# Designing a minibinder for a Pseudomonas FimD/PapC domain

The target is a FimD/PapC C-terminal domain-containing protein from Pseudomonas.

Target sequence: MRAEFNTRIGVRALVTLLQPDGNPVPFGSSVERADGKGGSIVGDDGQVYLAGLPPTGDLAVRWGAGTRQACRARYQLPTNSGKTVSYVNAECQ

Starting binder: RKFFLSLSAKELRAFLKEEAKKYKKLLKEKGLEVISDFEALEAVAFLLLAQFSSSSDMEKFIKKIKKAGGKEYKEIAKELEEFVKIRKSQ

This is the structural model for those sequences.
Amino acid sequence: MRAEFNTRIGVRALVTLLQPDGNPVPFGSSVERADGKGGSIVGDDGQVYLAGLPPTGDLAVRWGAGTRQACRARYQLPTNSGKTVSYVNAECQ
Amino acid sequence: RKFFLSLSAKELRAFLKEEAKKYKKLLKEKGLEVISDFEALEAVAFLLLAQFSSSSDMEKFIKKIKKAGGKEYKEIAKELEEFVKIRKSQ
Repeated sequence: MRAEFNTRIGVRALVTLLQPDGNPVPFGSSVERADGKGGSIVGDDGQVYLAGLPPTGDLAVRWGAGTRQACRARYQLPTNSGKTVSYVNAECQ
Repeated sequence: RKFFLSLSAKELRAFLKEEAKKYKKLLKEKGLEVISDFEALEAVAFLLLAQFSSSSDMEKFIKKIKKAGGKEYKEIAKELEEFVKIRKSQ
């Protein structure tokens, strides 16, 4: 089998999305980058994997149709990482 | 729930492929941008790695992914190793 090993520009990150009360964003929530360059699905404990991230950005998160079933998170990757991978928390409100 | 550490390398390969298929389906169902098979496999592997609390278990998981074989799994293992190194330095 031939897989495409795309080199990604930007950082891969595991982002933990926490609501203001400290509870994680629900499993299965959709996440969209505000810059329109991709989406992802939240796994356990509010964790979402994202690739090709700029150093800072906004994420639109949704787990239902209502306004209380959505939140927005701003993330900031470590500036000195120089690495292709990061682990960060972001409050989603 | 780290049952997937008890899987053989062959069983883990099959499990990861199924999880990646489910992940791609879920993206489509939610109207999100569909990604390649490799990107889905990568995402699932990272999300599973994130469930471990110890670097020892993370390293066992990565070793099993390497053993699963194939170029894509070796590439993913390299990425996971890099992540573990960064977690240890933080």

All structures and binding effects here are computed, not measured.

## Helices 1 and 2

What do Y to F at binder position 23, L to A at 26 and E to I at 42 do to affinity?

Prediction: They lower it sharply, leaving no reliable docking arrangement. In the starting design, Y23 hydrogen-bonds to target S40 and I41, L26 rests on I41, and E42 bonds with target R12 and Y49. The substitutions remove polar groups and shrink a hydrophobic contact, but their effects cannot be separated.

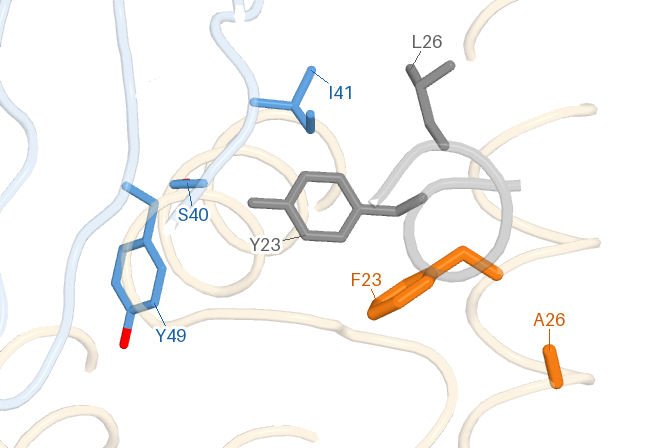
Substitutions at 23 and 26, overlaid on the earlier pose near target S40, I41 and Y49, with old side chains gray, new ones orange and target residues blue. In every panel, a dashed line is a polar contact in that particular model; the discussion ignores those that don't recur across predictions.

Do E to R at 42 and K to E at 71 favour binding or disfavour it?

Prediction: Neither, it seems. Binder R42 trades a salt bridge for a like charge beside target R12, yet lies against both R12 and Y49, which may compensate. Position 71 makes no stable contact either way.

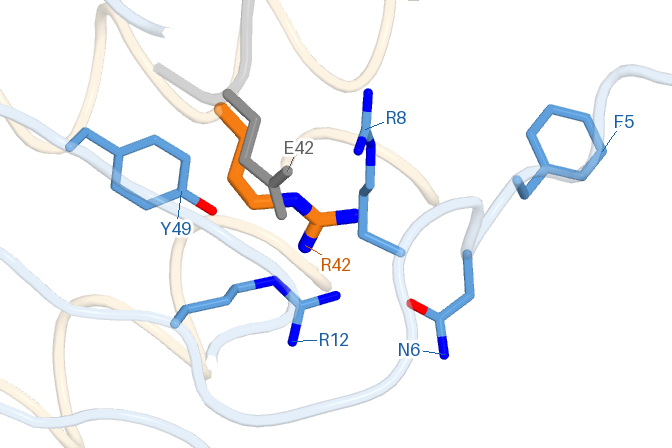
E to R at 42, near target R8, R12 and Y49.

Is the design with Y to M at 23 and E to K at 33 worse at binding than the running best?

Prediction: No, they're comparable. Binder M23 gives up both hydrogen bonds and only grazes target I41, so those bonds appear dispensable. Loop position 33 loses just a faint touch on target K37 and G38.

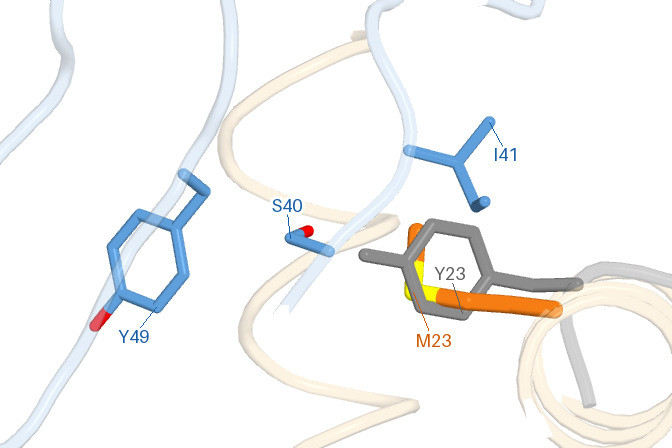
Y to M at 23, near target S40 and I41.

What happens to binding with A to V at 43 and L to V at 47?

Prediction: It probably deteriorates greatly, and no dependable pose emerges. Binder A43 normally sits against target Y49, while L47 spans the strand from Q47 to Y49. Valine could crowd the first site or fall short at the second, and it suits helices less well than either original residue.

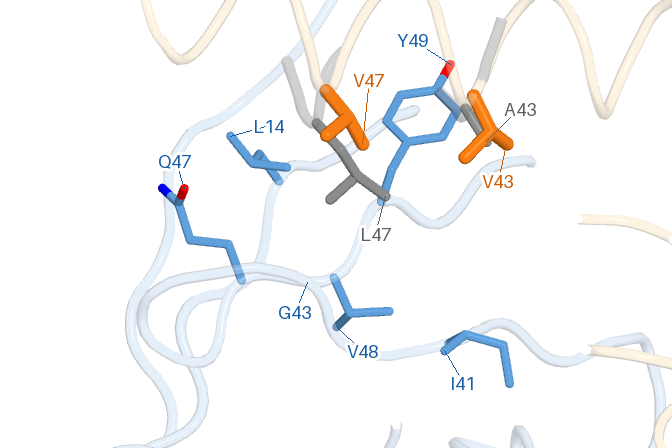
Valines at 43 and 47, near target Q47, V48 and Y49.

## Helix 4, helix 1 and the adjoining loop

What does E to D at 72 do to affinity?

Prediction: It leaves it about unchanged. Binder E72 has no lasting contact, and D72 keeps the charge while merely brushing target F5. The starting design remains the running best.

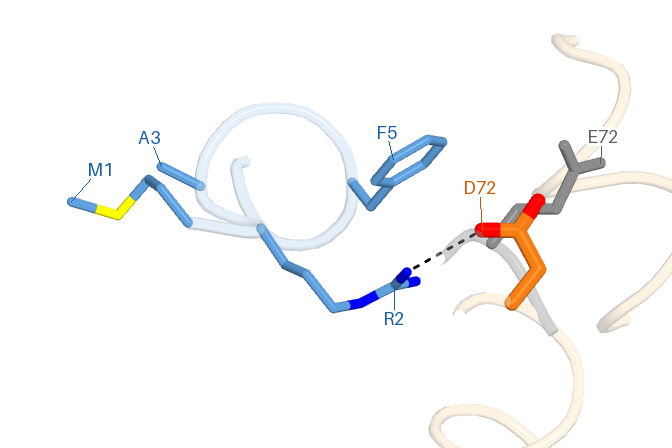
E to D at 72, near target F5.

Does L to M at 27 favour binding or disfavour it?

Prediction: Favours it, and this becomes the running best. Binder L27 touches target S40 and I41. M27 touches only I41, but binder L32 now reaches both. The unbranched, flexible methionine may let the neighbouring loop settle closer to this strand.

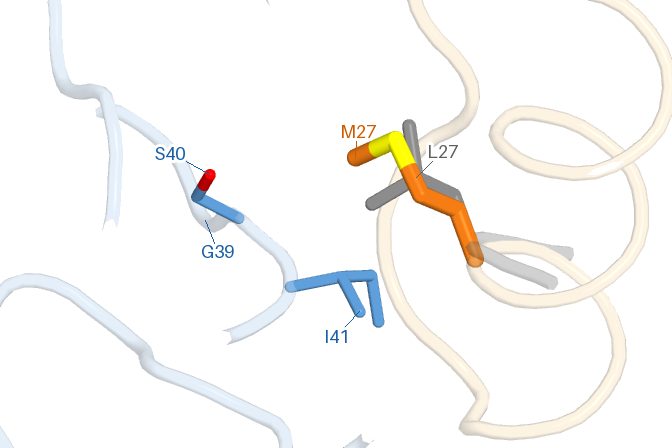
L to M at 27, near target S40 and I41.

Is the design with L to A at 32, E to D at 79 and R to K at 87 worse at binding than the running best?

Prediction: Yes, far worse. Binder L32 covers target S30, E32, S40 and I41, whereas A32 reaches only G39. Binder D79 keeps the salt bridge to target R12, and K87 retains little of arginine's contact with target Y87. Lost packing is a plausible cause, though no substitution is tested alone.

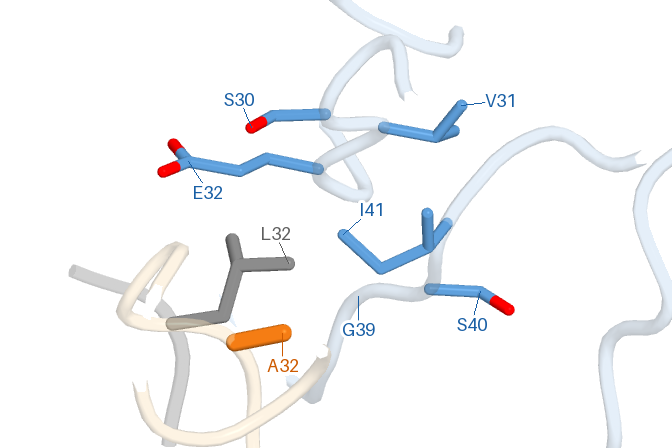
L to A at 32, near target S30, E32, G39, S40 and I41.

## Around target L14 and R12

What happens to binding with L to I at 47, A to L at 50 and F to L at 83?

Prediction: It probably deteriorates greatly, and the binder shifts. Its I47 loses leucine's hold on target Q47 and V48, while L83 keeps target L14 and V85 but misses Y87. The bulkier L50 reaches target Q47 as well as L14. All three remain hydrophobic, which suggests that shape matters here.

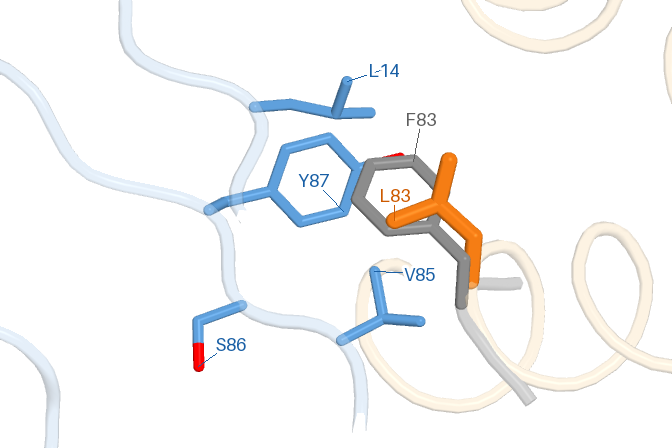
F to L at 83, near target L14, V85 and Y87.

What do E to D at 79 and I to A at 86 do to affinity?

Prediction: They raise it, and both join M27 in the running best. Binder D79 keeps the salt bridge to target R12 with less packing. Binder I86 lies on target T84 and V85, whereas A86 scarcely meets T84. These reduced contacts do not explain the gain, but aspartate at 79 is evidently tolerated.

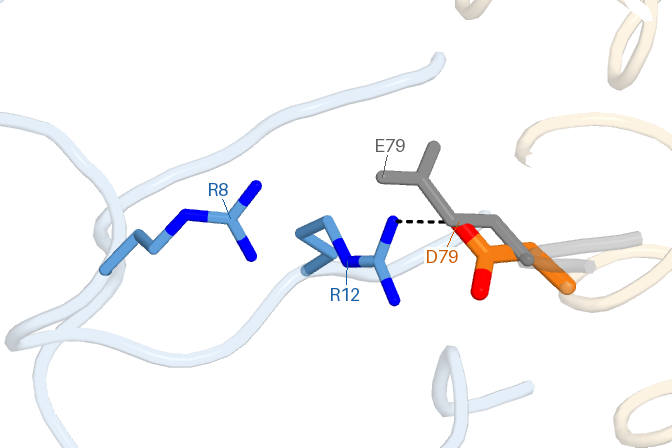
E to D at 79, near target R8 and R12.

## Helices 3, 1 and 2

Does I to V at 62 favour binding or disfavour it?

Prediction: Neither, it seems. This helix 3 position has no consistent target contact with either side chain, so losing one carbon probably goes unnoticed at the interface.

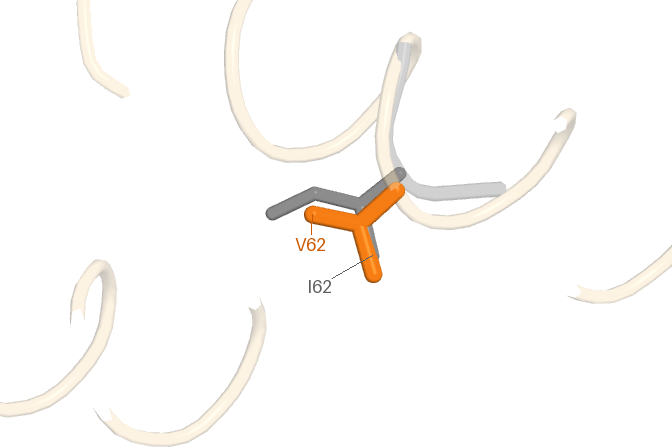
I to V at 62, with no target residue near enough to draw.

Is the design with Y to N at 23 and F to M at 46 worse at binding than the running best?

Prediction: No, they're comparable. Binder N23 loses tyrosine's hydrogen bonds and barely reaches target I41. Binder M46 keeps target Y49 but lets go of V85. New contacts elsewhere, including a salt bridge from binder E82 to target R12, may offset the losses.

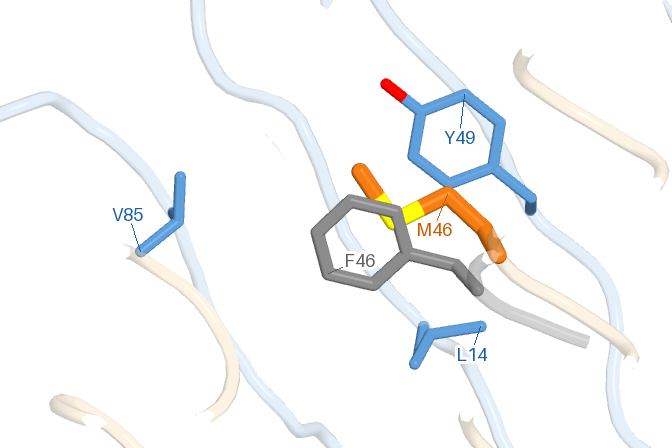
F to M at 46, near target Y49 and V85.

What happens to binding with Q to R at 51?

Prediction: It probably stays level. Binder Q51 already hydrogen-bonds to target D44, and R51 forms a salt bridge instead. Pairing the charges seems to add little, perhaps because both must shed water to meet.

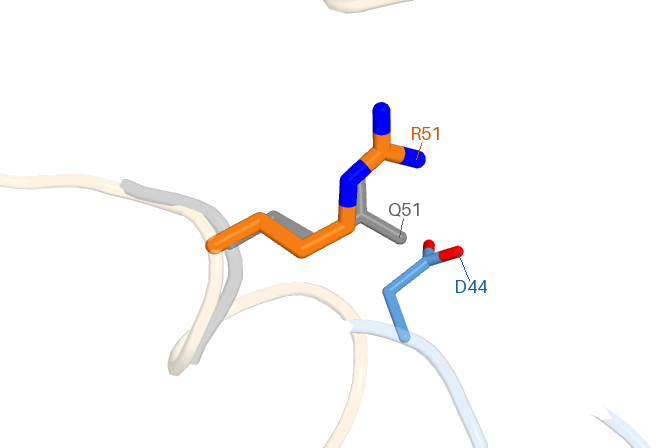
Q to R at 51, beside target D44.

## The strands bearing target Y49 and Y87

What do F to Y at 46, D to Y at 79 and F to Y at 83 do to affinity?

Prediction: They lower it sharply. Binder Y46 and Y83 keep the phenylalanines' contacts, adding target R12 and L14 respectively. Binder Y79 lies on target R12 and V85 but cannot form aspartate's salt bridge. The lost charge pair or poorly accommodated hydroxyls could outweigh the extra packing.

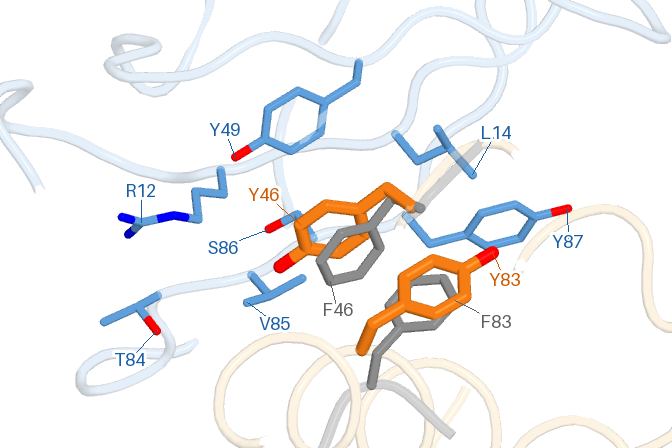
Tyrosines at 46 and 83, near target R12, L14, Y49, V85 and Y87.

Does A to Y at 50 favour binding or disfavour it?

Prediction: Strongly disfavours it. Binder A50 lightly touches target L14 and Q47. Y50 presses on both and hydrogen-bonds to target Y87, while binder Q51 loses its packing against target D44. Despite the added contacts, the site may have too little room, which would also fit the earlier design with leucine here.

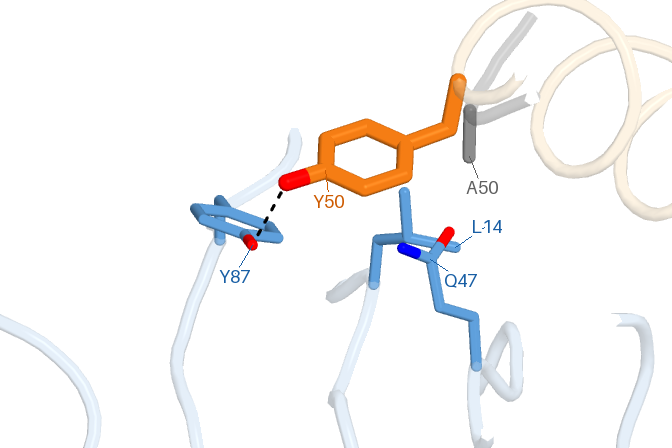
A to Y at 50, near target L14, Q47 and Y87.

Is the design with E to T at 39 and L to M at 47 worse at binding than the running best?

Prediction: Yes, worse. Binder M47 replaces leucine's firm contact on target Q47 and V48 with glancing touches across the area. Binder E39 has no persistent partner in the running best, and T39 only skims target T7 and Y49. A looser fit at 47 is plausible, since every design replacing that leucine does poorly, though always alongside other substitutions.

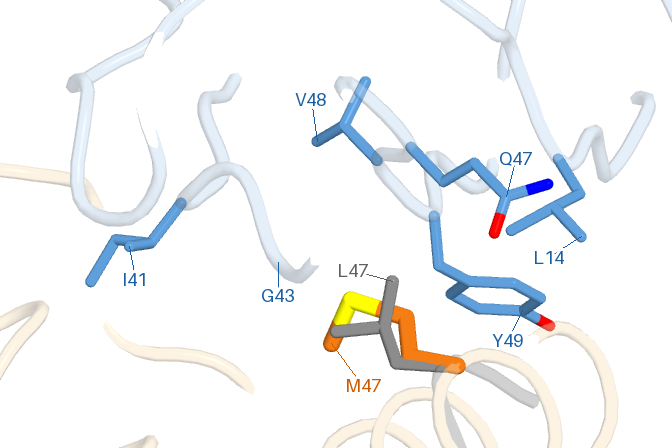
L to M at 47, near target Q47, V48 and Y49.

## Helices 1 and 4

What happens to binding with Y to M at 23, Y to F at 73 and A to K at 86?

Prediction: It probably improves, and all three are kept. Binder K86 hydrogen-bonds to target T84, which alanine hardly reaches. Binder M23 again gives up tyrosine's hydrogen bonds, and position 73 stays off the interface. The new bond on the target's loop may help, but the credit cannot be assigned to one substitution.

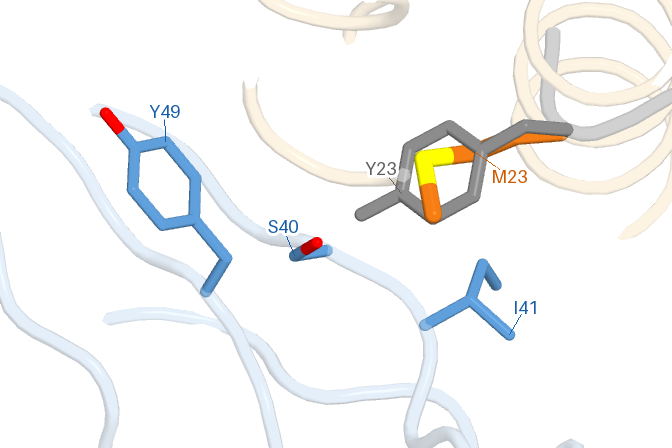
Y to M at 23, near target S40 and I41.

## What the target wants

That design is the overall best and is predicted to bind far better than the start. It differs by M23, M27, F73, D79 and K86.

Final binder: RKFFLSLSAKELRAFLKEEAKKMKKLMKEKGLEVISDFEALEAVAFLLLAQFSSSSDMEKFIKKIKKAGGKEFKEIAKDLEEFVKKRKSQ

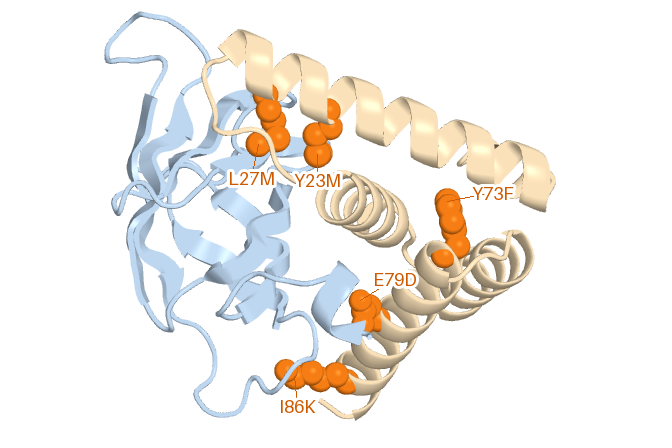
The final complex, with the target pale blue, the binder pale orange and side chains that differ from the start as orange spheres.

The predictions favour hydrophobic cover across the target's strands. Binder L26, M27 and L32, with the long chain of K30, cover the patch around target S30, S40 and I41. Binder A43 and F46 meet target Y49, L47 fits against Q47 and V48, and binder F83 spans target L14, V85 and Y87, with binder R87 also on Y87.

Around this core, the predictions favour polar partners: an acid at 79 for target R12, glutamine or arginine at 51 for target D44, and lysine at 86 for target T84. Binder E39 and E42 pair with target R8 and R12, although 42 also tolerates arginine. Position 23 does not seem to need its hydrogen bonds.

The clearest thing to avoid is a bulky residue at 50. On evidence from combined substitutions only, the predictions also discourage shrinking L26 or L32, enlarging A43, replacing L47 or F83, and crowding tyrosines around target R12 and V85.